Designing a nanobody against an XRE family transcriptional regulator

An aspartate in a loop marks this site on an XRE family transcriptional regulator from Eubacteriales. Near it, helices present a patch of leucines bordered by glutamates.

The target sequence is: MDANYREIGRRIARRRKQLGLKQSEVEELADIGYKYLSNIERGISIPSIEVILRLSAALDTTPDEFLVGTAHTENEDWKQVAQLLSTLSPAQLKLARSLLVWLSEQELA

The starting nanobody sequence is: QVQLQESGGGLVQAGGSLRLSCAASGNILSLYSNGWYRQAPGKEREFVAAITSGGRITYADSVKGRFTISRDNAKNTVYLQMNSLKPEDTAVYYCASRRFGYWGQGTQVTVSS

This is the structural model for those sequences.
Amino acid sequence: MDANYREIGRRIARRRKQLGLKQSEVEELADIGYKYLSNIERGISIPSIEVILRLSAALDTTPDEFLVGTAHTENEDWKQVAQLLSTLSPAQLKLARSLLVWLSEQELA
Amino acid sequence: QVQLQESGGGLVQAGGSLRLSCAASGNILSLYSNGWYRQAPGKEREFVAAITSGGRITYADSVKGRFTISRDNAKNTVYLQMNSLKPEDTAVYYCASRRFGYWGQGTQVTVSS
């Protein structure tokens, strides 16, 4: 299972900017290495559980702000599509079914 | 309700010192990170100093070596000791508890040259 590390990094950066903090200031508060936060925010470095906990404390929040909805599991993508379908009217669902049948007949890479 | 109250501001000559206090109703300061921000006329509010619940501290570059943040959990109070004050430090200083967005009313610090 891969996590969406780009999204995790983006949420960390968003919280830091909301607090008006520079990356170096957060690195001091979280006791993490020089320039390490830049790599985490860009999704280049994968933060450990301990680093996530330190960042949560430094940014005055909880790990779920960074992590909720970022796990990717096999065969989970269809659930996001299913949730969109649940918002459609009966007429829209009729059209969507026809489109999905057509799509299922296509050869895509 | 949680209230934050700053005190200790005033007029001081350049090179002088002031100590700001931020008192909170309830025991919120010991549980959350606390910070000081300032806003000079015509400028955006800027970060000054922060202390985490675990006691880690950081300062904005413009105040390092001159300002010291501290916390007294028994008094539920956060302090900002400001030394070697410069006219550029003139601003309204705000105490904040960031998790819930609590802010004080601000205290004016004016540093004359």
């Amino acid at each position: 299972m891969d996590a969406n590390y780009r999204e995790i990094g983006r949420r960390i950066a968003r919280r830091r900017k909301q607090l008006g903090l520079k990356q170096s200031e957060v690195e001091e508060l979280a006791d993490i290495g020089y320039k390490y936060l830049s790599n985490i925010e860009r999704g280049i470095s994968i933060p450990s559980i301990e680093v996530i906990l330190r960042l949560s404390a430094a940014l005055d929040t909880t790990p779920d702000e960074f992590l909720v909805g970022t796990a990717h599991t096999e065969n989970e993508d269809w659930k996001q599509v299913a949730q969109l379908l649940s918002t459609l009217s009966p007429a829209q669902l009729k059209l969507a079914r026809s489109l999905l049948v057509w799509l299922s007949e296509q050869e895509l890479a | 309700q949680v209230q934050l109250q700053e005190s200790g501001g005033g007029l001081v000559q350049a090179g002088g010192s002031l100590r700001l206090s931020c008192a909170a109703s309830g025991n919120i300061l010991s549980l959350y990170s606390n910070g000081w921000y300032r806003q000079a006329p015509g400028k955006e509010r800027e970060f000054v100093a922060a202390i985490t619940s675990g006691g880690r501290i950081t300062y904005a570059d413009s105040v390092k070596g001159r300002f010291t943040i501290s916390r007294d959990n028994a008094k539920n109070t956060v302090y900002l000791q400001m030394n070697s004050l410069k006219p550029e430090d003139t601003a309204v200083y705000y105490c904040a508890s960031r998790r819930f967005g609590y802010w004080g009313q601000g205290t004016q610090v004016t540093v004359s040259s």

Every structure and binding effect described here comes from computation, and none from measurement. Each step mutates the parent, meaning the best nanobody so far.

Step 1. Binder T58, in CDR2, rests against target E25, E28 and L29 and hydrogen-bonds to E28. Does T58->N reduce predicted binding? Result: Yes, it reduces it sharply. The variant has no reliable pose. Asparagine lacks threonine's branched shape and probably cannot supply the same packing and hydrogen bond together.

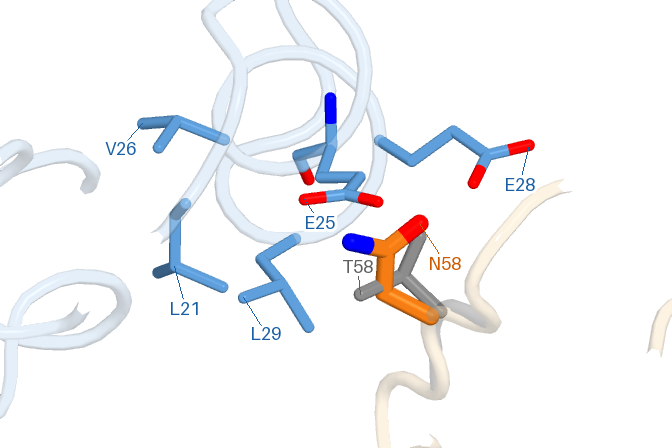
T58->N is overlaid on the parent's pose, with the old side chain gray, the new one orange, and target E25, E28, L29 and their neighbors blue. These views use one predicted model apiece and draw its polar contacts as dashes; a bond that most other predictions lack is treated as absent in the text.

Step 2. In CDR2, T52 touches target L29; in CDR3, R99 touches target D60 and T61, its backbone hydrogen-bonding to D60. For predicted binding, is T52->Q with R99->I an upgrade or a downgrade? Result: A large downgrade. No dependable pose emerges, and either mutation could be responsible.

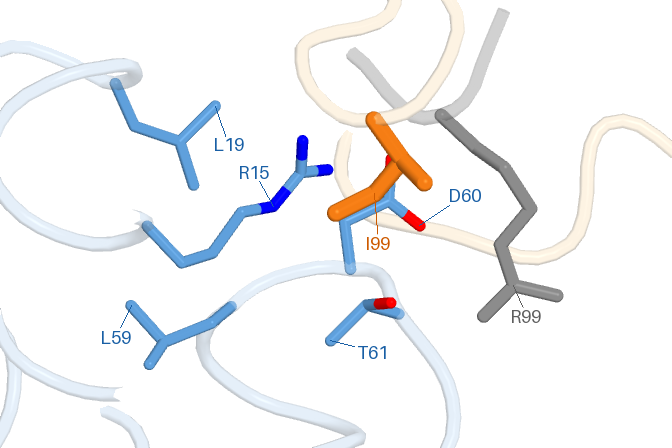
R99->I is overlaid on the parent's pose near target D60 and T61.

Step 3. CDR3 residue R98 lies against target L19, L21 and D60, while T58 holds its hydrogen bond to target E28. True or false: T58->V with R98->N changes predicted binding very little? Result: False; it deteriorates. The binder's placement is uncertain. Valine has no hydroxyl and asparagine has less reach than arginine, so either loss may matter.

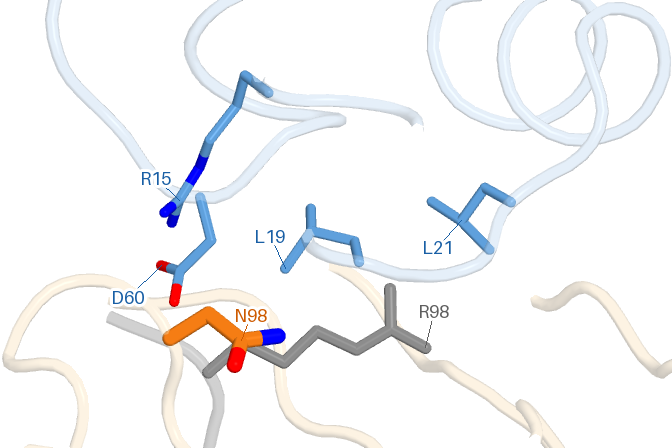
R98->N appears with target R15, L19, L21 and D60.

Step 4. T52 meets target L29, and R98 meets target L19, L21 and D60. Does T52->M with R98->F weaken or strengthen the modelled grip? Result: Neither; it is essentially unchanged, and the parent stays. M52 keeps L29 and adds target A57 and A58. F98 retains L19 and D60, loses L21 and gains a backbone hydrogen bond to target R15, while framework Y37 settles against L19. Gains and losses may cancel.

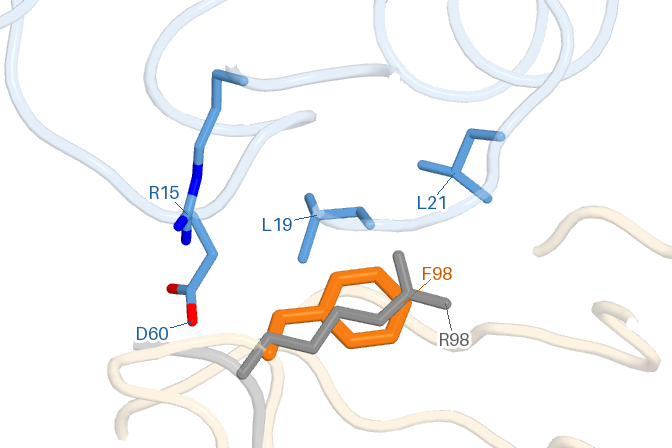
R98->F is shown beside target R15, L19, L21 and D60.

Step 5. In CDR1, Y32 grazes target D60 and S33 sits against it. Does Y32->D with S33->E reduce predicted binding? Result: Yes, severely. No pose can be trusted, but two new negative charges beside an aspartate would plausibly repel it.

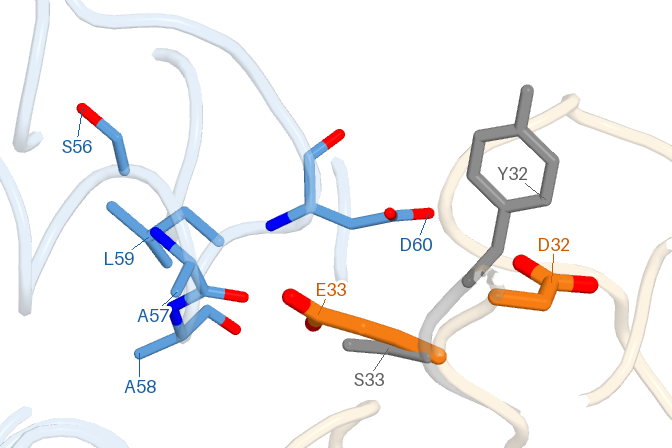
Y32->D and S33->E are overlaid on the parent's pose near target S56 through D60.

Step 6. CDR2 residue I57 only brushes target E28 and L29, while R98 contacts target L19, L21 and D60. For predicted binding, is I57->T with R98->W an upgrade or a downgrade? Result: A large upgrade, and both mutations enter the parent. T57 remains peripheral. W98 keeps arginine's partners, reaches L29 and hydrogen-bonds through its backbone to target R15. Binder Y37 gains packing against L19, and S33 and R99 each add a hydrogen bond to D60. The broad indole ring spanning three leucines is the likeliest explanation, although the two mutations are not tested separately.

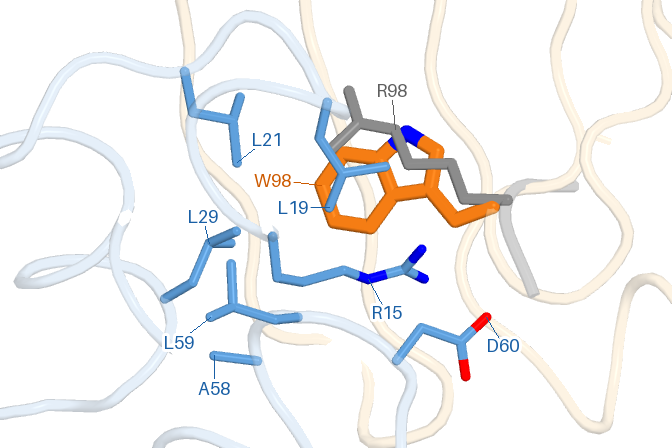
R98->W is shown among target R15, L19, L21, L29 and D60.

Step 7. Y32 still skims target D60, and S33 now both touches D60 and offers it a backbone hydrogen bond. True or false: Y32->N with S33->K changes predicted binding very little? Result: False; it deteriorates greatly, leaving no convincing pose. Lysine's charge should suit an aspartate, so position 33 may lack room for a long side chain, though N32 could also contribute.

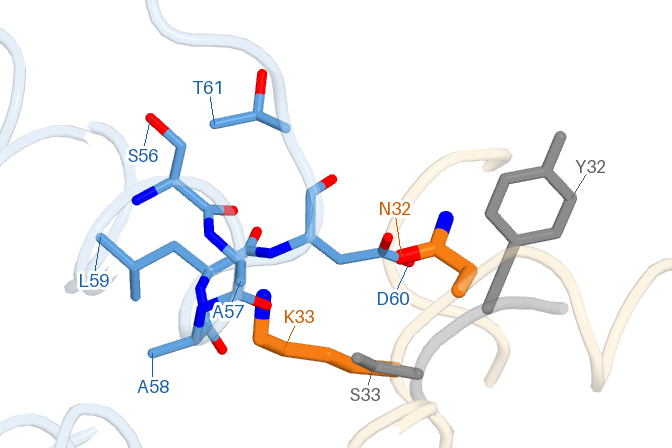
Y32->N and S33->K are overlaid on the parent's pose near target S56 through T61.

Step 8. Y59, in CDR2, makes only glancing contact with target E25 and E28. Does Y59->V weaken or strengthen the predicted grip? Result: Neither; it stays about the same, and the parent is kept. V59 just brushes E25, suggesting that the aromatic ring contributes little at this edge.

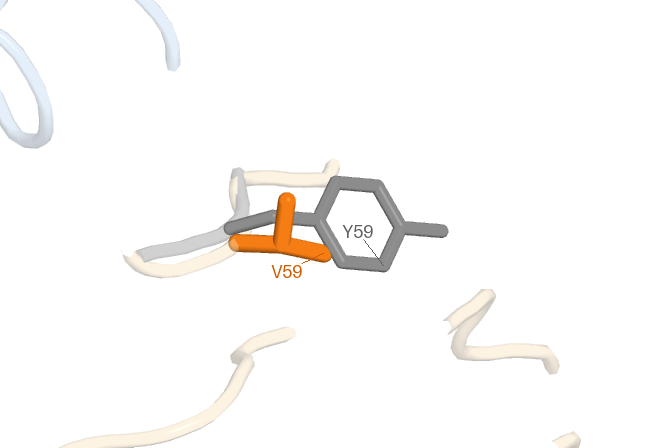
Y59->V is shown with no target residue close enough to draw.

Step 9. CDR1 residue L31 has no lasting target contact, whereas W98 covers target L19, L21, L29 and D60. Does L31->I with W98->F reduce predicted binding? Result: Yes, by a wide margin. I31 stays out of contact, and F98 keeps the backbone bond to target R15 but loses L29. Binder A50 picks up L29 and binder K64 forms a salt bridge with target E28, apparently without compensating. The smaller ring is the likely cause, though I31 could alter its loop.

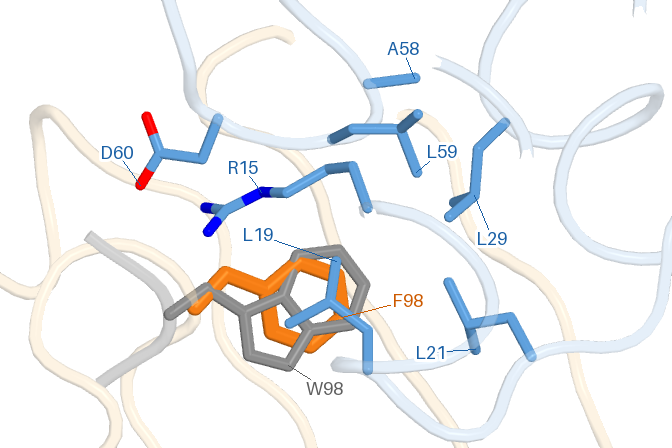
W98->F appears with target R15, L19, L21, L29 and D60.

Step 10. The backbone of S33 hydrogen-bonds to target D60, and W98 spans target L19, L21 and L29. For predicted binding, is S33->P with W98->L an upgrade or a downgrade? Result: A steep downgrade. P33 loses steady contact and L98 reaches only L19, although binder N34 gains a hydrogen bond to D60. Proline has no backbone NH to donate, and leucine covers less surface than tryptophan; both may hurt.

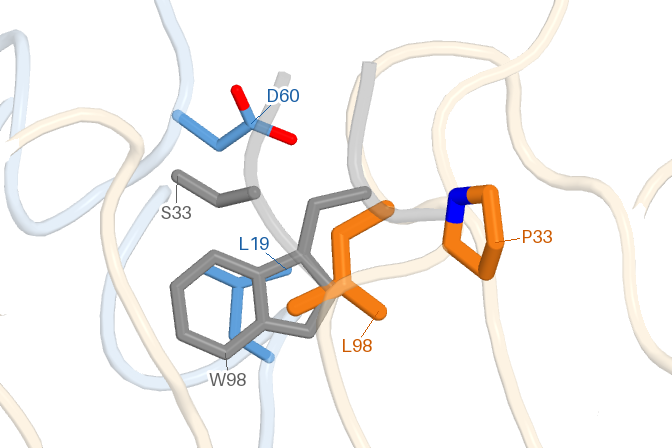
S33->P and W98->L appear near target L19 and D60, with the parent overlaid on the new pose.

Step 11. Y32 lightly touches target D60, while W98 contacts it and the three target leucines. True or false: Y32->D with W98->I changes predicted binding very little? Result: False; it deteriorates badly. Without a credible pose, charge repulsion at D60 and poorer coverage of the leucines remain conjectures.

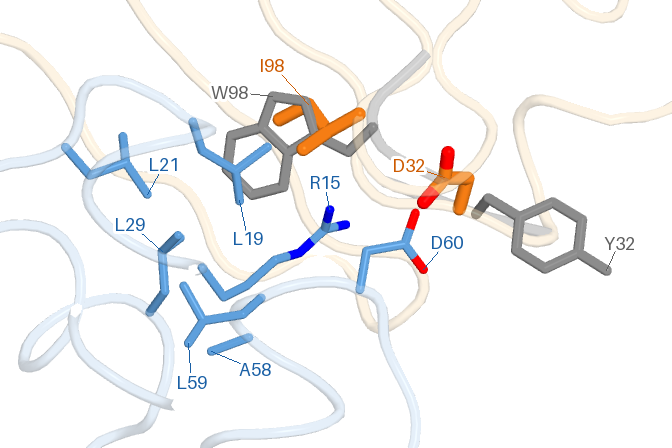
Y32->D and W98->I are overlaid on the parent's pose near target L19, L21, L29 and D60.

Step 12. CDR2 residue R56 hydrogen-bonds to the backbone of target E28 and L29 and forms a salt bridge with target D31; W98 lies across the leucines. Does R56->K with W98->F weaken or strengthen the modelled grip? Result: It weakens it greatly. K56 keeps the salt bridge and packing against L29 and D31 but loses the hydrogen bonds, and F98 again misses L29. Preserving charge and aromatic character appears insufficient.

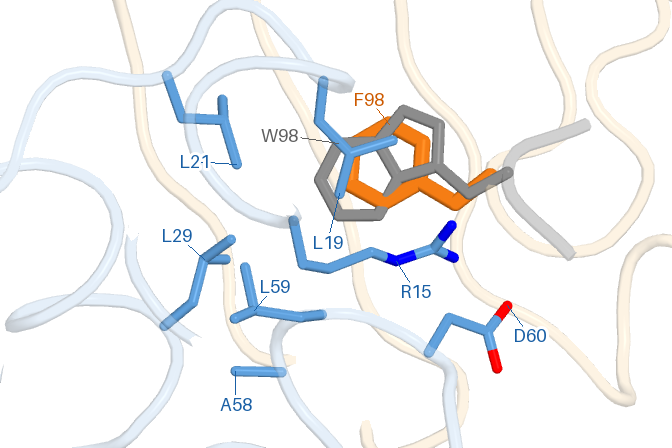
W98->F is drawn beside target R15, L19, L21, L29 and D60.

Step 13. Y32 makes only marginal contact with target D60. Does Y32->S reduce predicted binding? Result: No, it increases it, and S32 joins the parent. S32 hydrogen-bonds to D60, probably because its short side chain places a hydroxyl where tyrosine cannot. The gain comes despite losing the salt bridges from binder R56 to target D31 and binder D61 to target K22, along with R99's hydrogen bond to the D60 backbone.

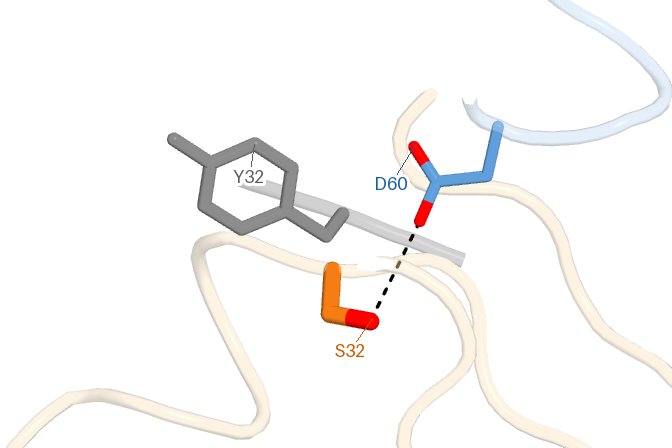
Y32->S is shown next to target D60.

Step 14. T58 contacts target E25, E28 and L29, hydrogen-bonding to E28, and W98 covers the leucines. For predicted binding, is T58->V with W98->F an upgrade or a downgrade? Result: A major downgrade. V58 preserves the packing but not the hydrogen bond, and F98 loses target L21 and L29. Binder T52 and R56 also stop packing against L29, suggesting that the interface loosens around this leucine.

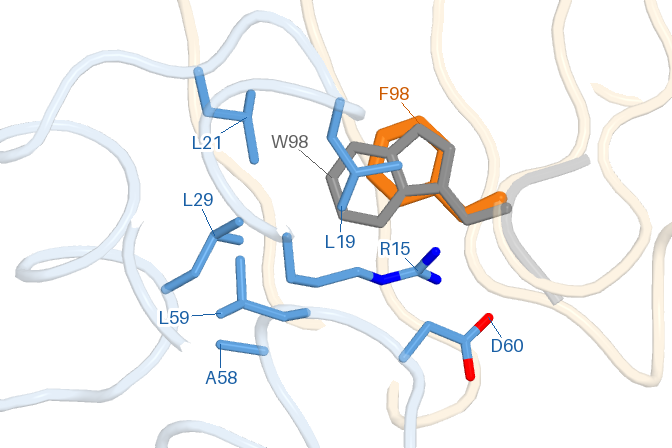
W98->F is pictured with target R15, L19, L21, L29 and D60.

Step 15. In this parent, R99 engages target D60 through packing, a backbone hydrogen bond and a salt bridge. True or false: R99->Q changes predicted binding very little? Result: False; it deteriorates. Q99 keeps the packing and backbone bond, but a neutral amide cannot form the salt bridge. That loss probably explains the decline, even though binder D61 pairs with target K22 again.

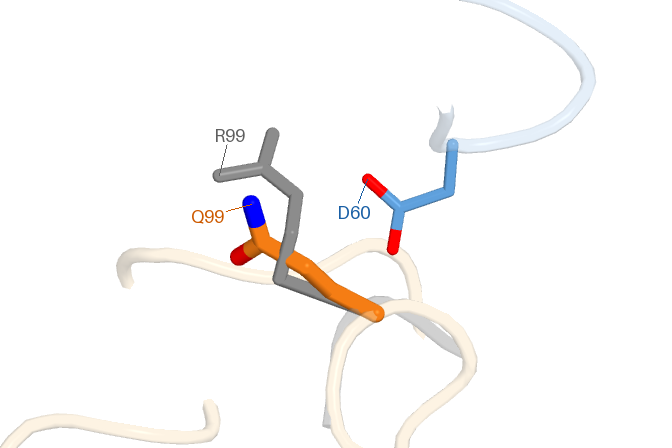
R99->Q appears beside target D60, with the parent overlaid on the new pose.

Step 16. R56 hydrogen-bonds to the target backbone at E28 and L29, and T58 also bonds to E28. Does R56->W with T58->N weaken or strengthen the predicted grip? Result: It weakens it drastically, and the pose is unresolved. T58->N alone is damaging in step 1, so the cost of W56 cannot be judged.

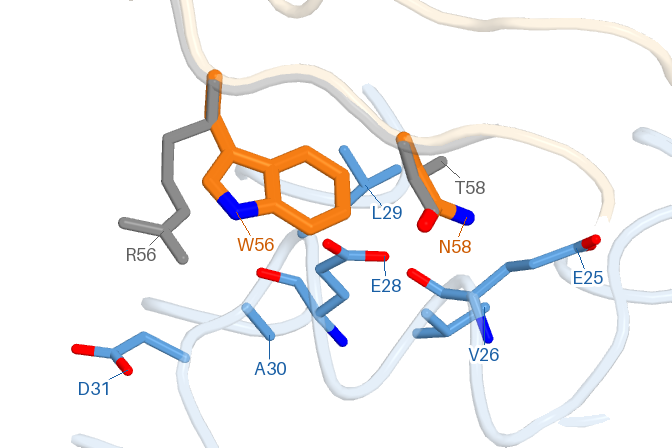
R56->W and T58->N are overlaid on the parent's pose near target E25, E28, L29 and D31.

The best design, from step 13, carries Y32->S, I57->T and R98->W. It has a confidently modelled interface and is predicted to bind far better than the start.

Its sequence is: QVQLQESGGGLVQAGGSLRLSCAASGNILSLSSNGWYRQAPGKEREFVAAITSGGRTTYADSVKGRFTISRDNAKNTVYLQMNSLKPEDTAVYYCASWRFGYWGQGTQVTVSS

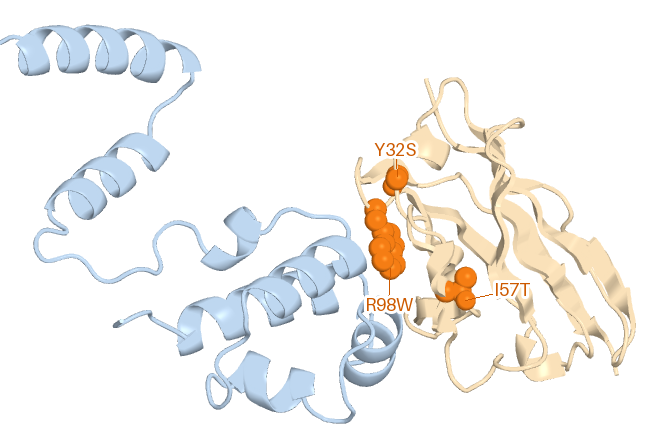
The final complex shows the target in pale blue and the binder in pale orange, with side chains that differ from the start as orange spheres.

The predictions favor a broad aromatic side chain at binder position 98, with tryptophan covering target L19, L21 and L29. Every variant replacing that tryptophan fares much worse, although each carries a second mutation. Around target D60, they favor small hydrogen-bonding serines at 32 and 33 and a positively charged arginine at 99.

Along target E25, E28 and L29, they favor threonine at 58 for both shape and hydroxyl and, less certainly, arginine at 56 for its bonds to the target backbone. Binder Y37, F47 and T52 complete the packing around the leucines, K64 pairs with target E28, and position 59 tolerates valine. The predictions argue against asparagine at 58 or glutamine at 99 and, on the evidence of paired mutations, against smaller side chains at 98, acidic residues facing target D60, and proline or long side chains at 33.